Minibinder variants against a bacterial GxxExxY protein

The target was a bacterial GxxExxY protein. Its binding site comprised one face of a helix, a short strand leading into the C-terminal tail, and the first few residues of the chain.

Target sequence: MTELIYKDLSYKITGLIFEIDNIIGHGQSEKVYGDMFEKLLQREKITYKREVYFPIKVEGQLIKKCFFDFLINDKIIIELKANDINYKQVCSQLFKYLKTSNKKLGLIYRFTKGGVRTKRIPLFD

Starting binder, 64 residues: MSYKNLSDEQKVDQFKSLIEIMDGEDSGEITSMAFEIVKNMSKELKDELSRKYPKYFKKLQEKQ

The predicted pose of the binder on its target:
């Protein structure tokens, strides 16, 4: 049986994001959402890295430093957004991260007035 | 790249992300991946998704 990639882990992560929204709602800084998410990951004993560095290089030369918010269990890239600004570009950039990091799933969470918006960006092969 | 081994759920998952990216950034690679995913969908699934996302299916057919 084949399911969504990392279904159980991604479901658990999404639950933590909804817990954050239940506690503080929209309108907070991305740093606040990140700090709370980190505390919940620690509570659940989920392995993670935060503010993960991803250099963009051309011919071995560093052109740009890029970061994404979290890497969960060395598997899932997480982006947290406090608004909808540049959402389409965030999706495109996350897809590029997956290709170059050889990761298979990214999750984007937006804390909005209407609640948390979730988006899965898988990369199969 | 082959999508034969993906479930319908996984195919839809990938398709939905690819159309989001196509909207934000033009890429021939993204369009080619979308073609390959749709080629590996059942007729029933294609019919369902073409009703929900008619703009992208029209665009994909024009690229064939």
């Amino acid at each position: 049986m084949t399911e969504l990639i990392y279904k159980d882990l991604s479901y658990k992560i999404t639950g933590l994001i909804f817990e954050i929204d239940n506690i503080i709602g929209h309108g907070q800084s991305e740093k606040v959402y990140g700090d709370m998410f980190e505390k919940l990951l620690q509570r659940e004993k989920i392995t993670y890295k935060r503010e993960v560095y991803f250099p963009i290089k051309v011919e071995g030369q560093l052109i740009k430093k890029c970061f994404f918010d979290f890497l969960i269990n060395d598997k899932i890239i997480i982006e947290l957004k406090a608004n909808d600004i540049n959402y389409k570009q965030v999706c495109s950039q996350l897809f590029k991260y997956l290709k170059t990091s050889n990761k298979k799933l990214g999750l984007i969470y937006r804390f909005t007035k209407g609640g948390v918006r979730t988006k899965r960006i898988p990369l199969f092969d | 790249m082959s999508y034969k081994n993906l479930s319908d759920e996984q195919k839809v998952d990938q398709f939905k992300s690819l159309i989001e990216i196509m909207d934000g950034e033009d890429s021939g690679e993204i369009t080619s991946m979308a073609f390959e995913i749709v080629k590996n969908m059942s007729k029933e699934l294609k019919d369902e998704l073409s009703r929900k996302y008619p703009k992208y299916f029209k665009k994909l057919q024009e690229k064939q």

All structures and effects on binding described here were computed rather than measured, and they may be mistaken. Each variant made two changes to the binder and was compared with the parent sequence, meaning the best design up to that point.

For phenylalanine in place of Glu20 and arginine in place of Asp23, the predicted binding call was about even. Both acidic loop residues had formed salt bridges with target Lys88, and Glu20 another with target Lys119. All were lost, while Phe20 kept the old packing and also reached target Cys91. Added packing may have offset the lost charge pairs. Neither change was kept.

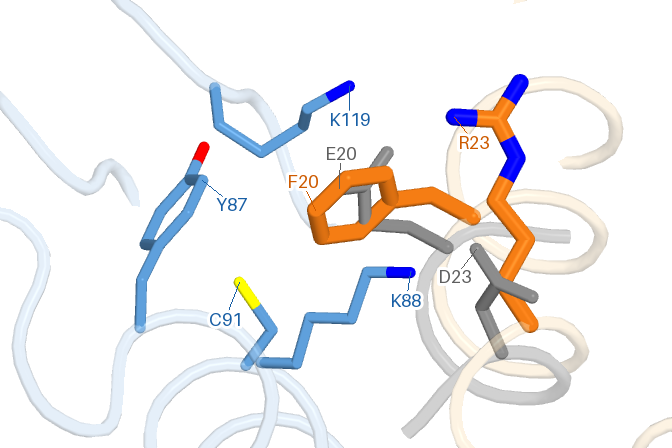
Phe20 and Arg23 (orange) in place of Glu20 and Asp23 (gray), with target Tyr87, Lys88, Cys91 and Lys119 (blue). Throughout, dashed lines are the polar contacts of just the one model drawn; the text goes by what most predictions agree on, which may be fewer bonds.

Tyrosine in place of Gln14, with glutamine in place of Glu25, was predicted to destabilize the complex. Gln14, in the first helix, had hydrogen-bonded to the target backbone at Pro122 and Phe124, while Glu25 in the loop had engaged target Ser92 and Lys96. The variant could not be placed reliably, leaving its contacts unknown, but tyrosine lacks the amide that suited that backbone.

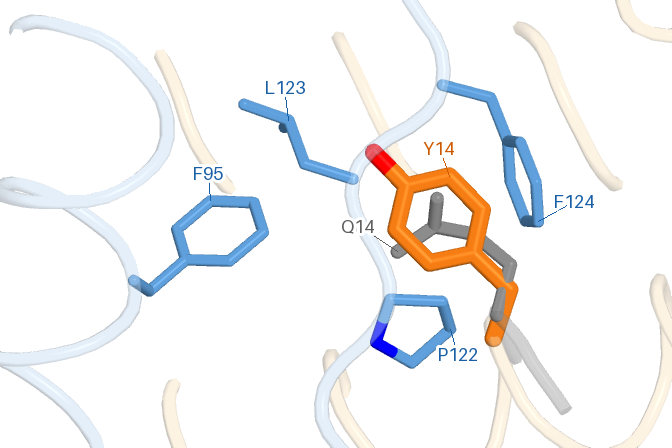
Tyrosine in place of Gln14, with target Phe95, Pro122, Leu123 and Phe124.

With glycine in place of Ser17 and leucine in place of Gly24, the binder was expected to bind better. Position 17, in the first helix, gave up its packing against target Ile121. In the loop, Gly24 had only grazed target Lys88, whereas Leu24 lay against both Lys88 and Gln89. That added surface may explain the gain, though neither change was tested alone. Both entered the parent sequence.

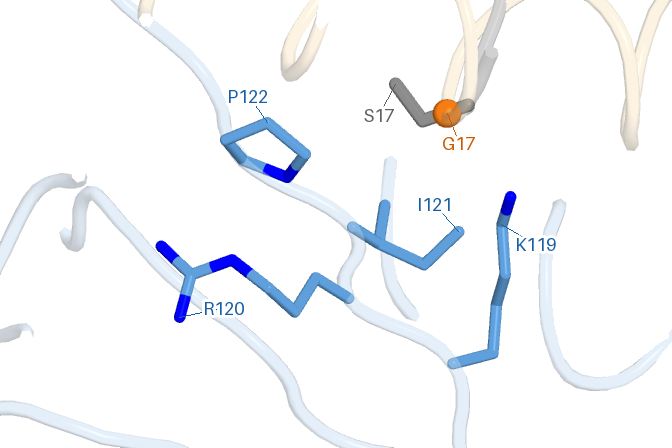
Glycine in place of Ser17, with target Lys119, Arg120, Ile121 and Pro122.

The computed call for leucine in place of Asp13 and isoleucine in place of Gln14 was a large loss. These first-helix residues had supplied a salt bridge to target Arg120 and the hydrogen bonds to the target's tail. No dependable bound structure emerged, probably because hydrocarbon side chains can provide neither interaction.

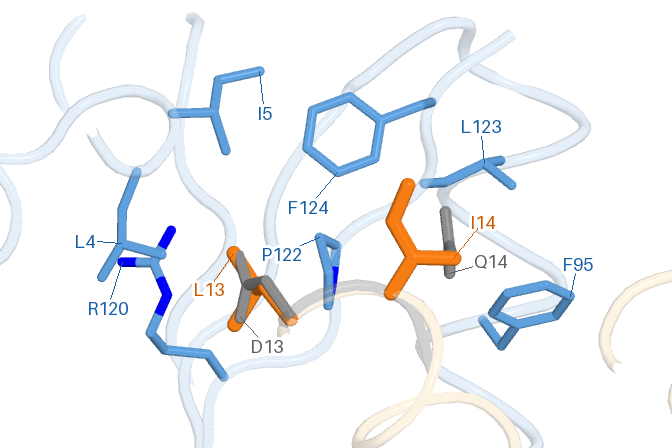
Leu13 and Ile14 laid onto the earlier design's pose, with target Leu4, Arg120, Pro122 and Phe124.

Leucine in place of Glu20 and methionine in place of Ile21 destabilized the modelled complex. Leu20 touched target Lys119 and Ile121 but lost the salt bridge to Lys119 and the packing with Tyr87 and Cys91. Met21 kept isoleucine's partners, target Cys91, Ser92 and Phe95. The first helix also lost contacts, including the backbone hydrogen bond from binder Lys16 to target Lys119. Since the Phe20 variant had managed without the salt bridge, this wider loosening may have mattered more.

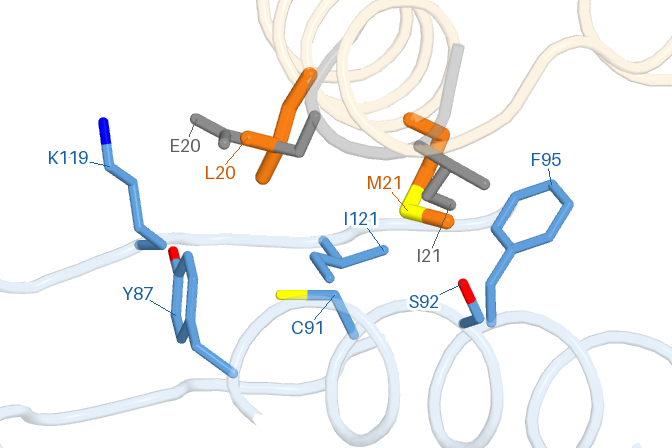
Leu20 and Met21 in place of Glu20 and Ile21, with target Tyr87, Cys91, Phe95, Lys119 and Ile121.

With serine in place of Gln10 and leucine in place of Gln14, predicted binding was far worse. Both glutamines had rested against target Phe124, and the variant found no convincing position on the target. Removal of the Gln14 amide was again a likely cause, although the shorter side chain at position 10 could have contributed.

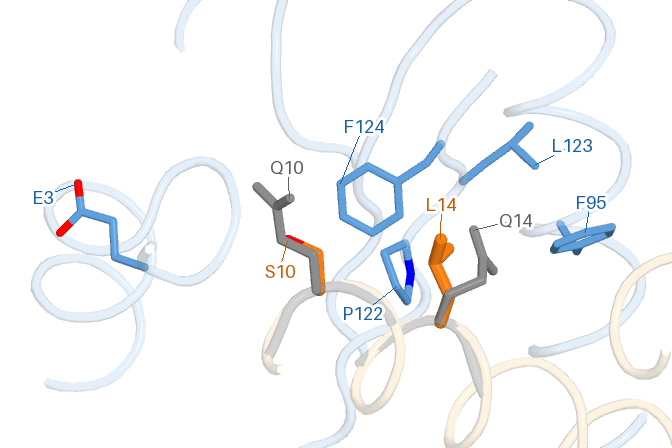
Ser10 and Leu14 laid onto the earlier design's pose, with target Glu3, Pro122 and Phe124.

For alanine in place of Leu6 and proline in place of Glu25, the predicted call was a gain. Position 6, ahead of the first helix, touched target Phe124 with either side chain. Glu25 by then had no lasting target contact, and neither did Pro25. Proline may have stiffened the loop, but the contacts did not explain the result. Both changes were carried forward.

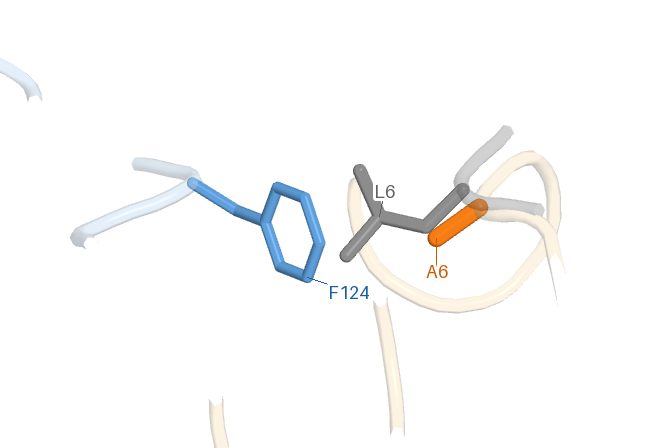
Alanine in place of Leu6, with target Phe124.

Leucine in place of Ala6, a reversion, together with valine in place of Ile30, was computed to stabilize the complex. Leu6 still met target Phe124, and the smaller Val30 in the second helix still met target Phe95. With those partners unchanged, a better fit against either ring could only be inferred. This variant became the parent sequence, retaining Pro25.

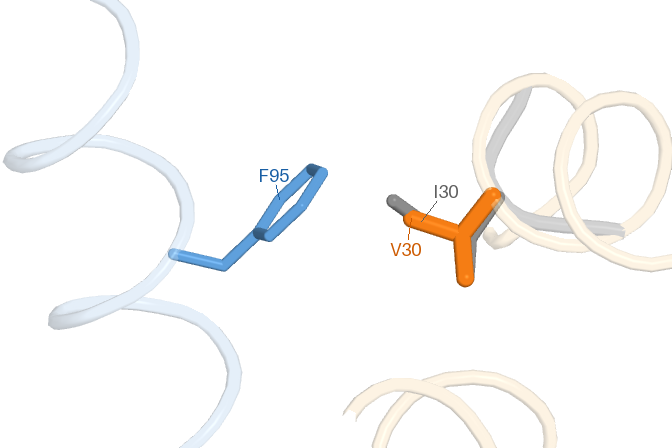
Valine in place of Ile30, with target Phe95.

With arginine in place of both Lys16 and Ile21, the binder was expected to bind far worse. Position 16 kept its backbone hydrogen bond to target Lys119. Arg21 stayed against target Ser92 and Phe95 but lost Cys91. Putting a charge into this largely nonpolar patch seemed the likelier source of the loss.

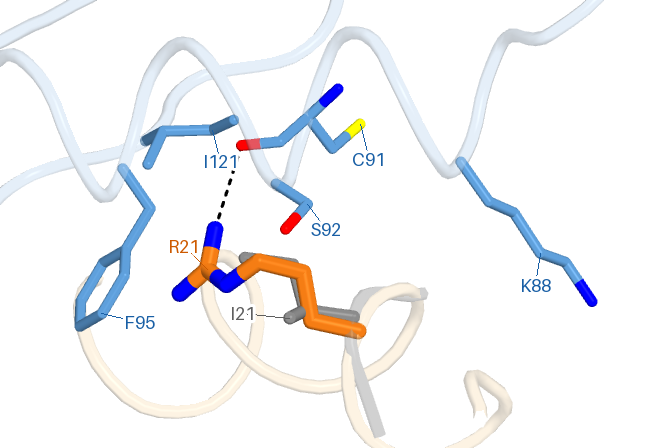
Arginine in place of Ile21, with target Lys88, Cys91, Ser92, Phe95 and Ile121.

The modelled binding call for phenylalanine in place of Leu18 and aspartate in place of Glu20 was a gain. Phe18, at the end of the first helix, met target Phe95 as leucine had, now pairing two aromatic rings. Asp20 preserved the salt bridge to target Lys119 and the packing with target Tyr87, and added a hydrogen bond to that tyrosine. Either change could have helped, and both joined the parent sequence.

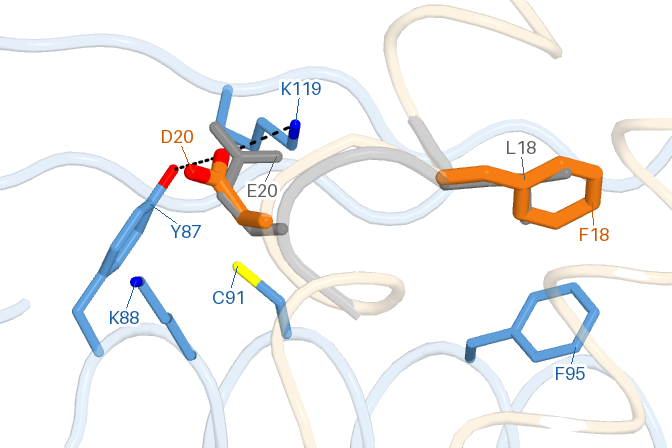
Phe18 and Asp20 in place of Leu18 and Glu20, with target Tyr87, Phe95 and Lys119.

Leucine in place of Phe15 and glutamate in place of Asp23 gave a complex predicted to be less stable. Position 15, in the first helix, had no persistent target contact in either form, and Glu23 reproduced aspartate's packing and salt bridge with target Lys88. The contacts left the loss unexplained.

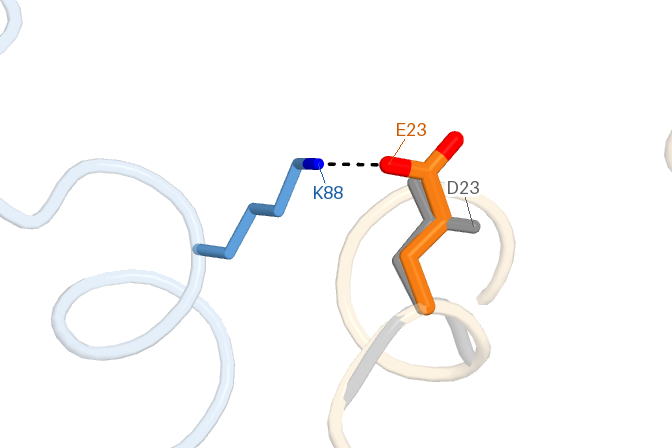
Glutamate in place of Asp23, with target Lys88.

With lysine in place of Asn5 and glutamate again in place of Asp23, expected binding was worse. Neither residue at position 5, in the N-terminal loop, engaged the target consistently, and Glu23 still paired with target Lys88.

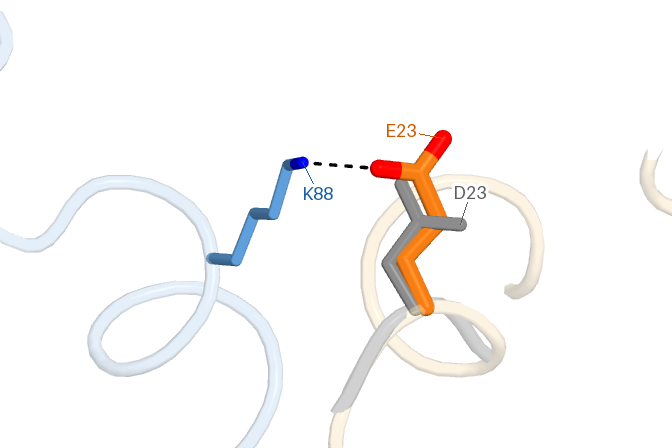
The change from Asp23 to glutamate, beside target Lys88.

The computed call for glutamate in place of Asp23 with arginine in place of Lys46 was a loss. The salt bridge to target Lys88 persisted, while position 46 in the third helix kept its charge and stayed outside the interface. So mild a companion change cast more suspicion on Glu23.

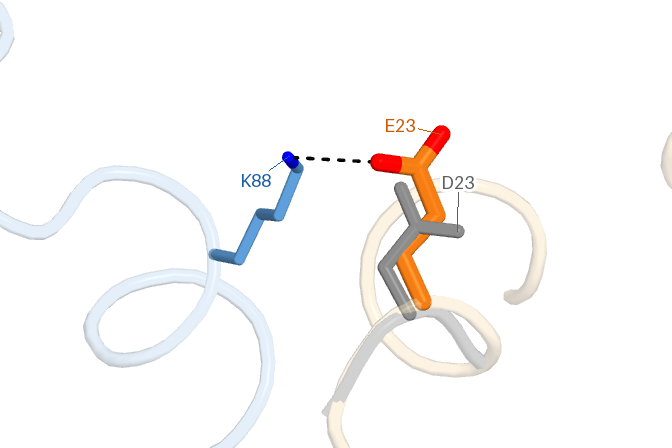
Target Lys88 and the binder's glutamate in place of Asp23.

Glutamine in place of Asp8, paired with glutamate in place of Asp23, destabilized the predicted complex. Position 8, in the first helix, had no regular target partner, and the pairing with target Lys88 survived. Four losses sharing Glu23 suggested that its extra methylene suited the loop poorly, though it was never tested alone and its contacts showed no defect.

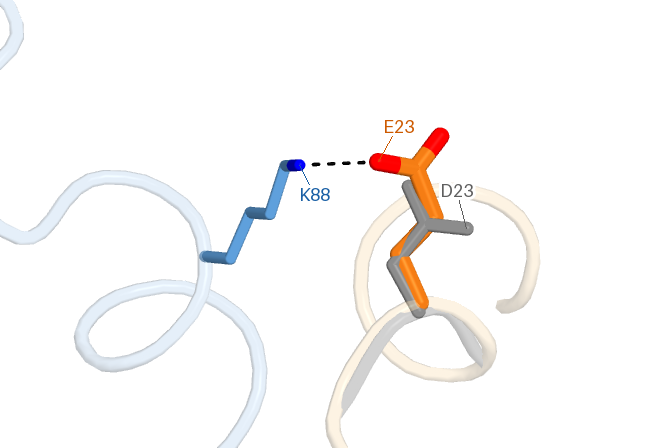
Aspartate and its replacement glutamate at binder position 23, with target Lys88.

With glutamate in place of both Val12 and Lys16, modelled binding was far worse. Val12 had made no sustained target contact, and Lys16 had bonded to target Lys119 through its backbone. The variant had no trustworthy placement. Two more acids near binder Asp13 might have unsettled the first helix, but the contacts could not establish a cause.

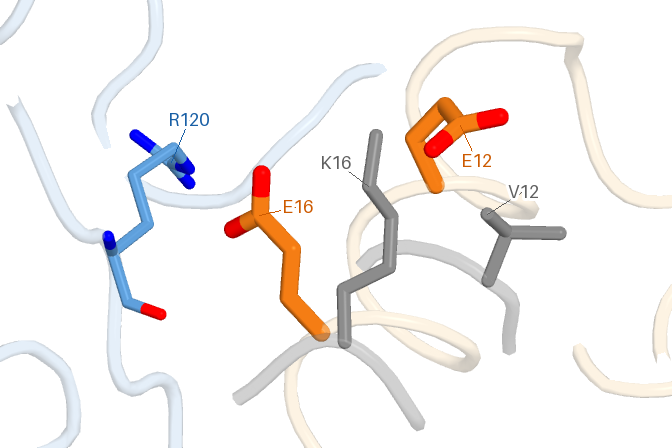
Glu12 and Glu16 laid onto the earlier design's pose, with target Arg120.

For asparagine in place of Ser2 and serine in place of Ala34, the predicted call was a loss. A glancing contact between Ser2, near the binder's N-terminus, and target Asp125 disappeared, too little to account clearly for the result. Position 34 had no stable target contact either way, although serine's lower helix propensity may have weakened the second helix.

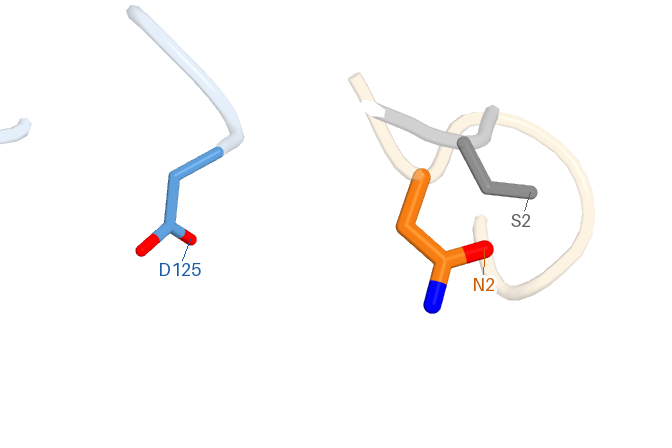
Asparagine in place of Ser2, with target Asp125.

Arginine in place of Gln10 and histidine in place of Ile19 were computed to destabilize the complex. Arg10 kept the hydrogen bond to the backbone of target Glu3 and the packing with target Phe124. In the loop, His19 only brushed target Lys119, as isoleucine had. Binder Glu9 and Glu29 even gained packing, so the contacts offered no explanation.

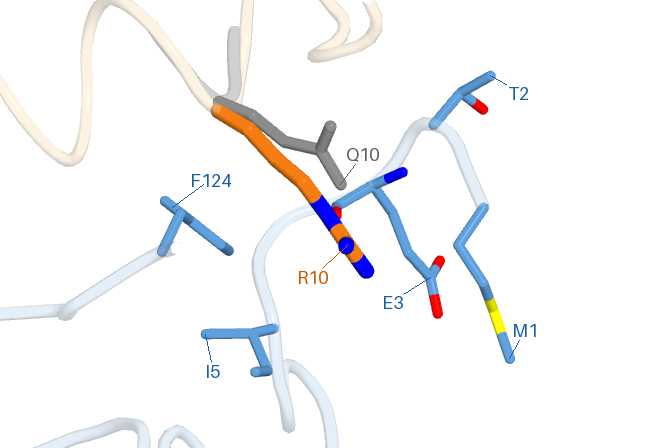
Arginine in place of Gln10, with target Met1, Thr2, Glu3, Ile5 and Phe124.

The best design was the variant that introduced Phe18 and Asp20, which also carried Gly17, Leu24, Pro25 and Val30. It was predicted to bind far better than the starting binder, and its interface was modelled with confidence.

Final sequence: MSYKNLSDEQKVDQFKGFIDIMDLPDSGEVTSMAFEIVKNMSKELKDELSRKYPKYFKKLQEKQ

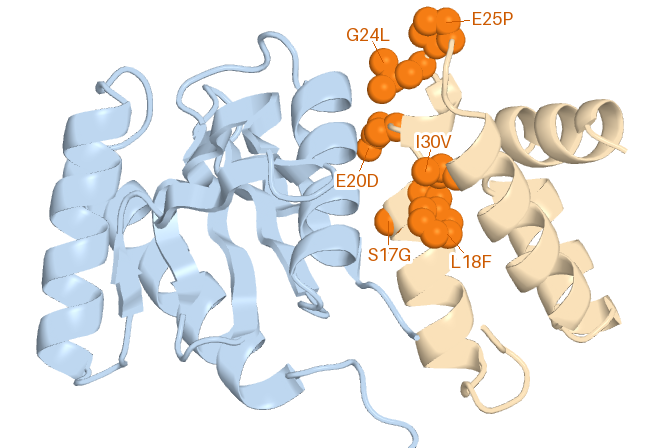
The whole final complex, with the target pale blue, the binder pale orange and side chains that differ from the start as orange spheres.

Overall, the predictions favored polar side chains along the target's strand and tail: binder Gln14 bonding to the backbone of target Pro122 and Phe124, Asp13 pairing with target Arg120, and Gln10 reaching the backbone of target Glu3. Around target Phe95 they favored a nonpolar cluster of binder Phe18, Ile21, Val30 and Met33. In the binder's loop they favored short acids at positions 20 and 23, facing target Lys119 and Lys88 respectively, followed by leucine at 24 for packing and proline at 25.

The predictions disfavored variants that replaced Gln14, put arginine at position 21, lengthened Asp23 to glutamate, or made positions 12 and 16 both acidic. Because changes came in pairs, each single-residue preference remained an inference.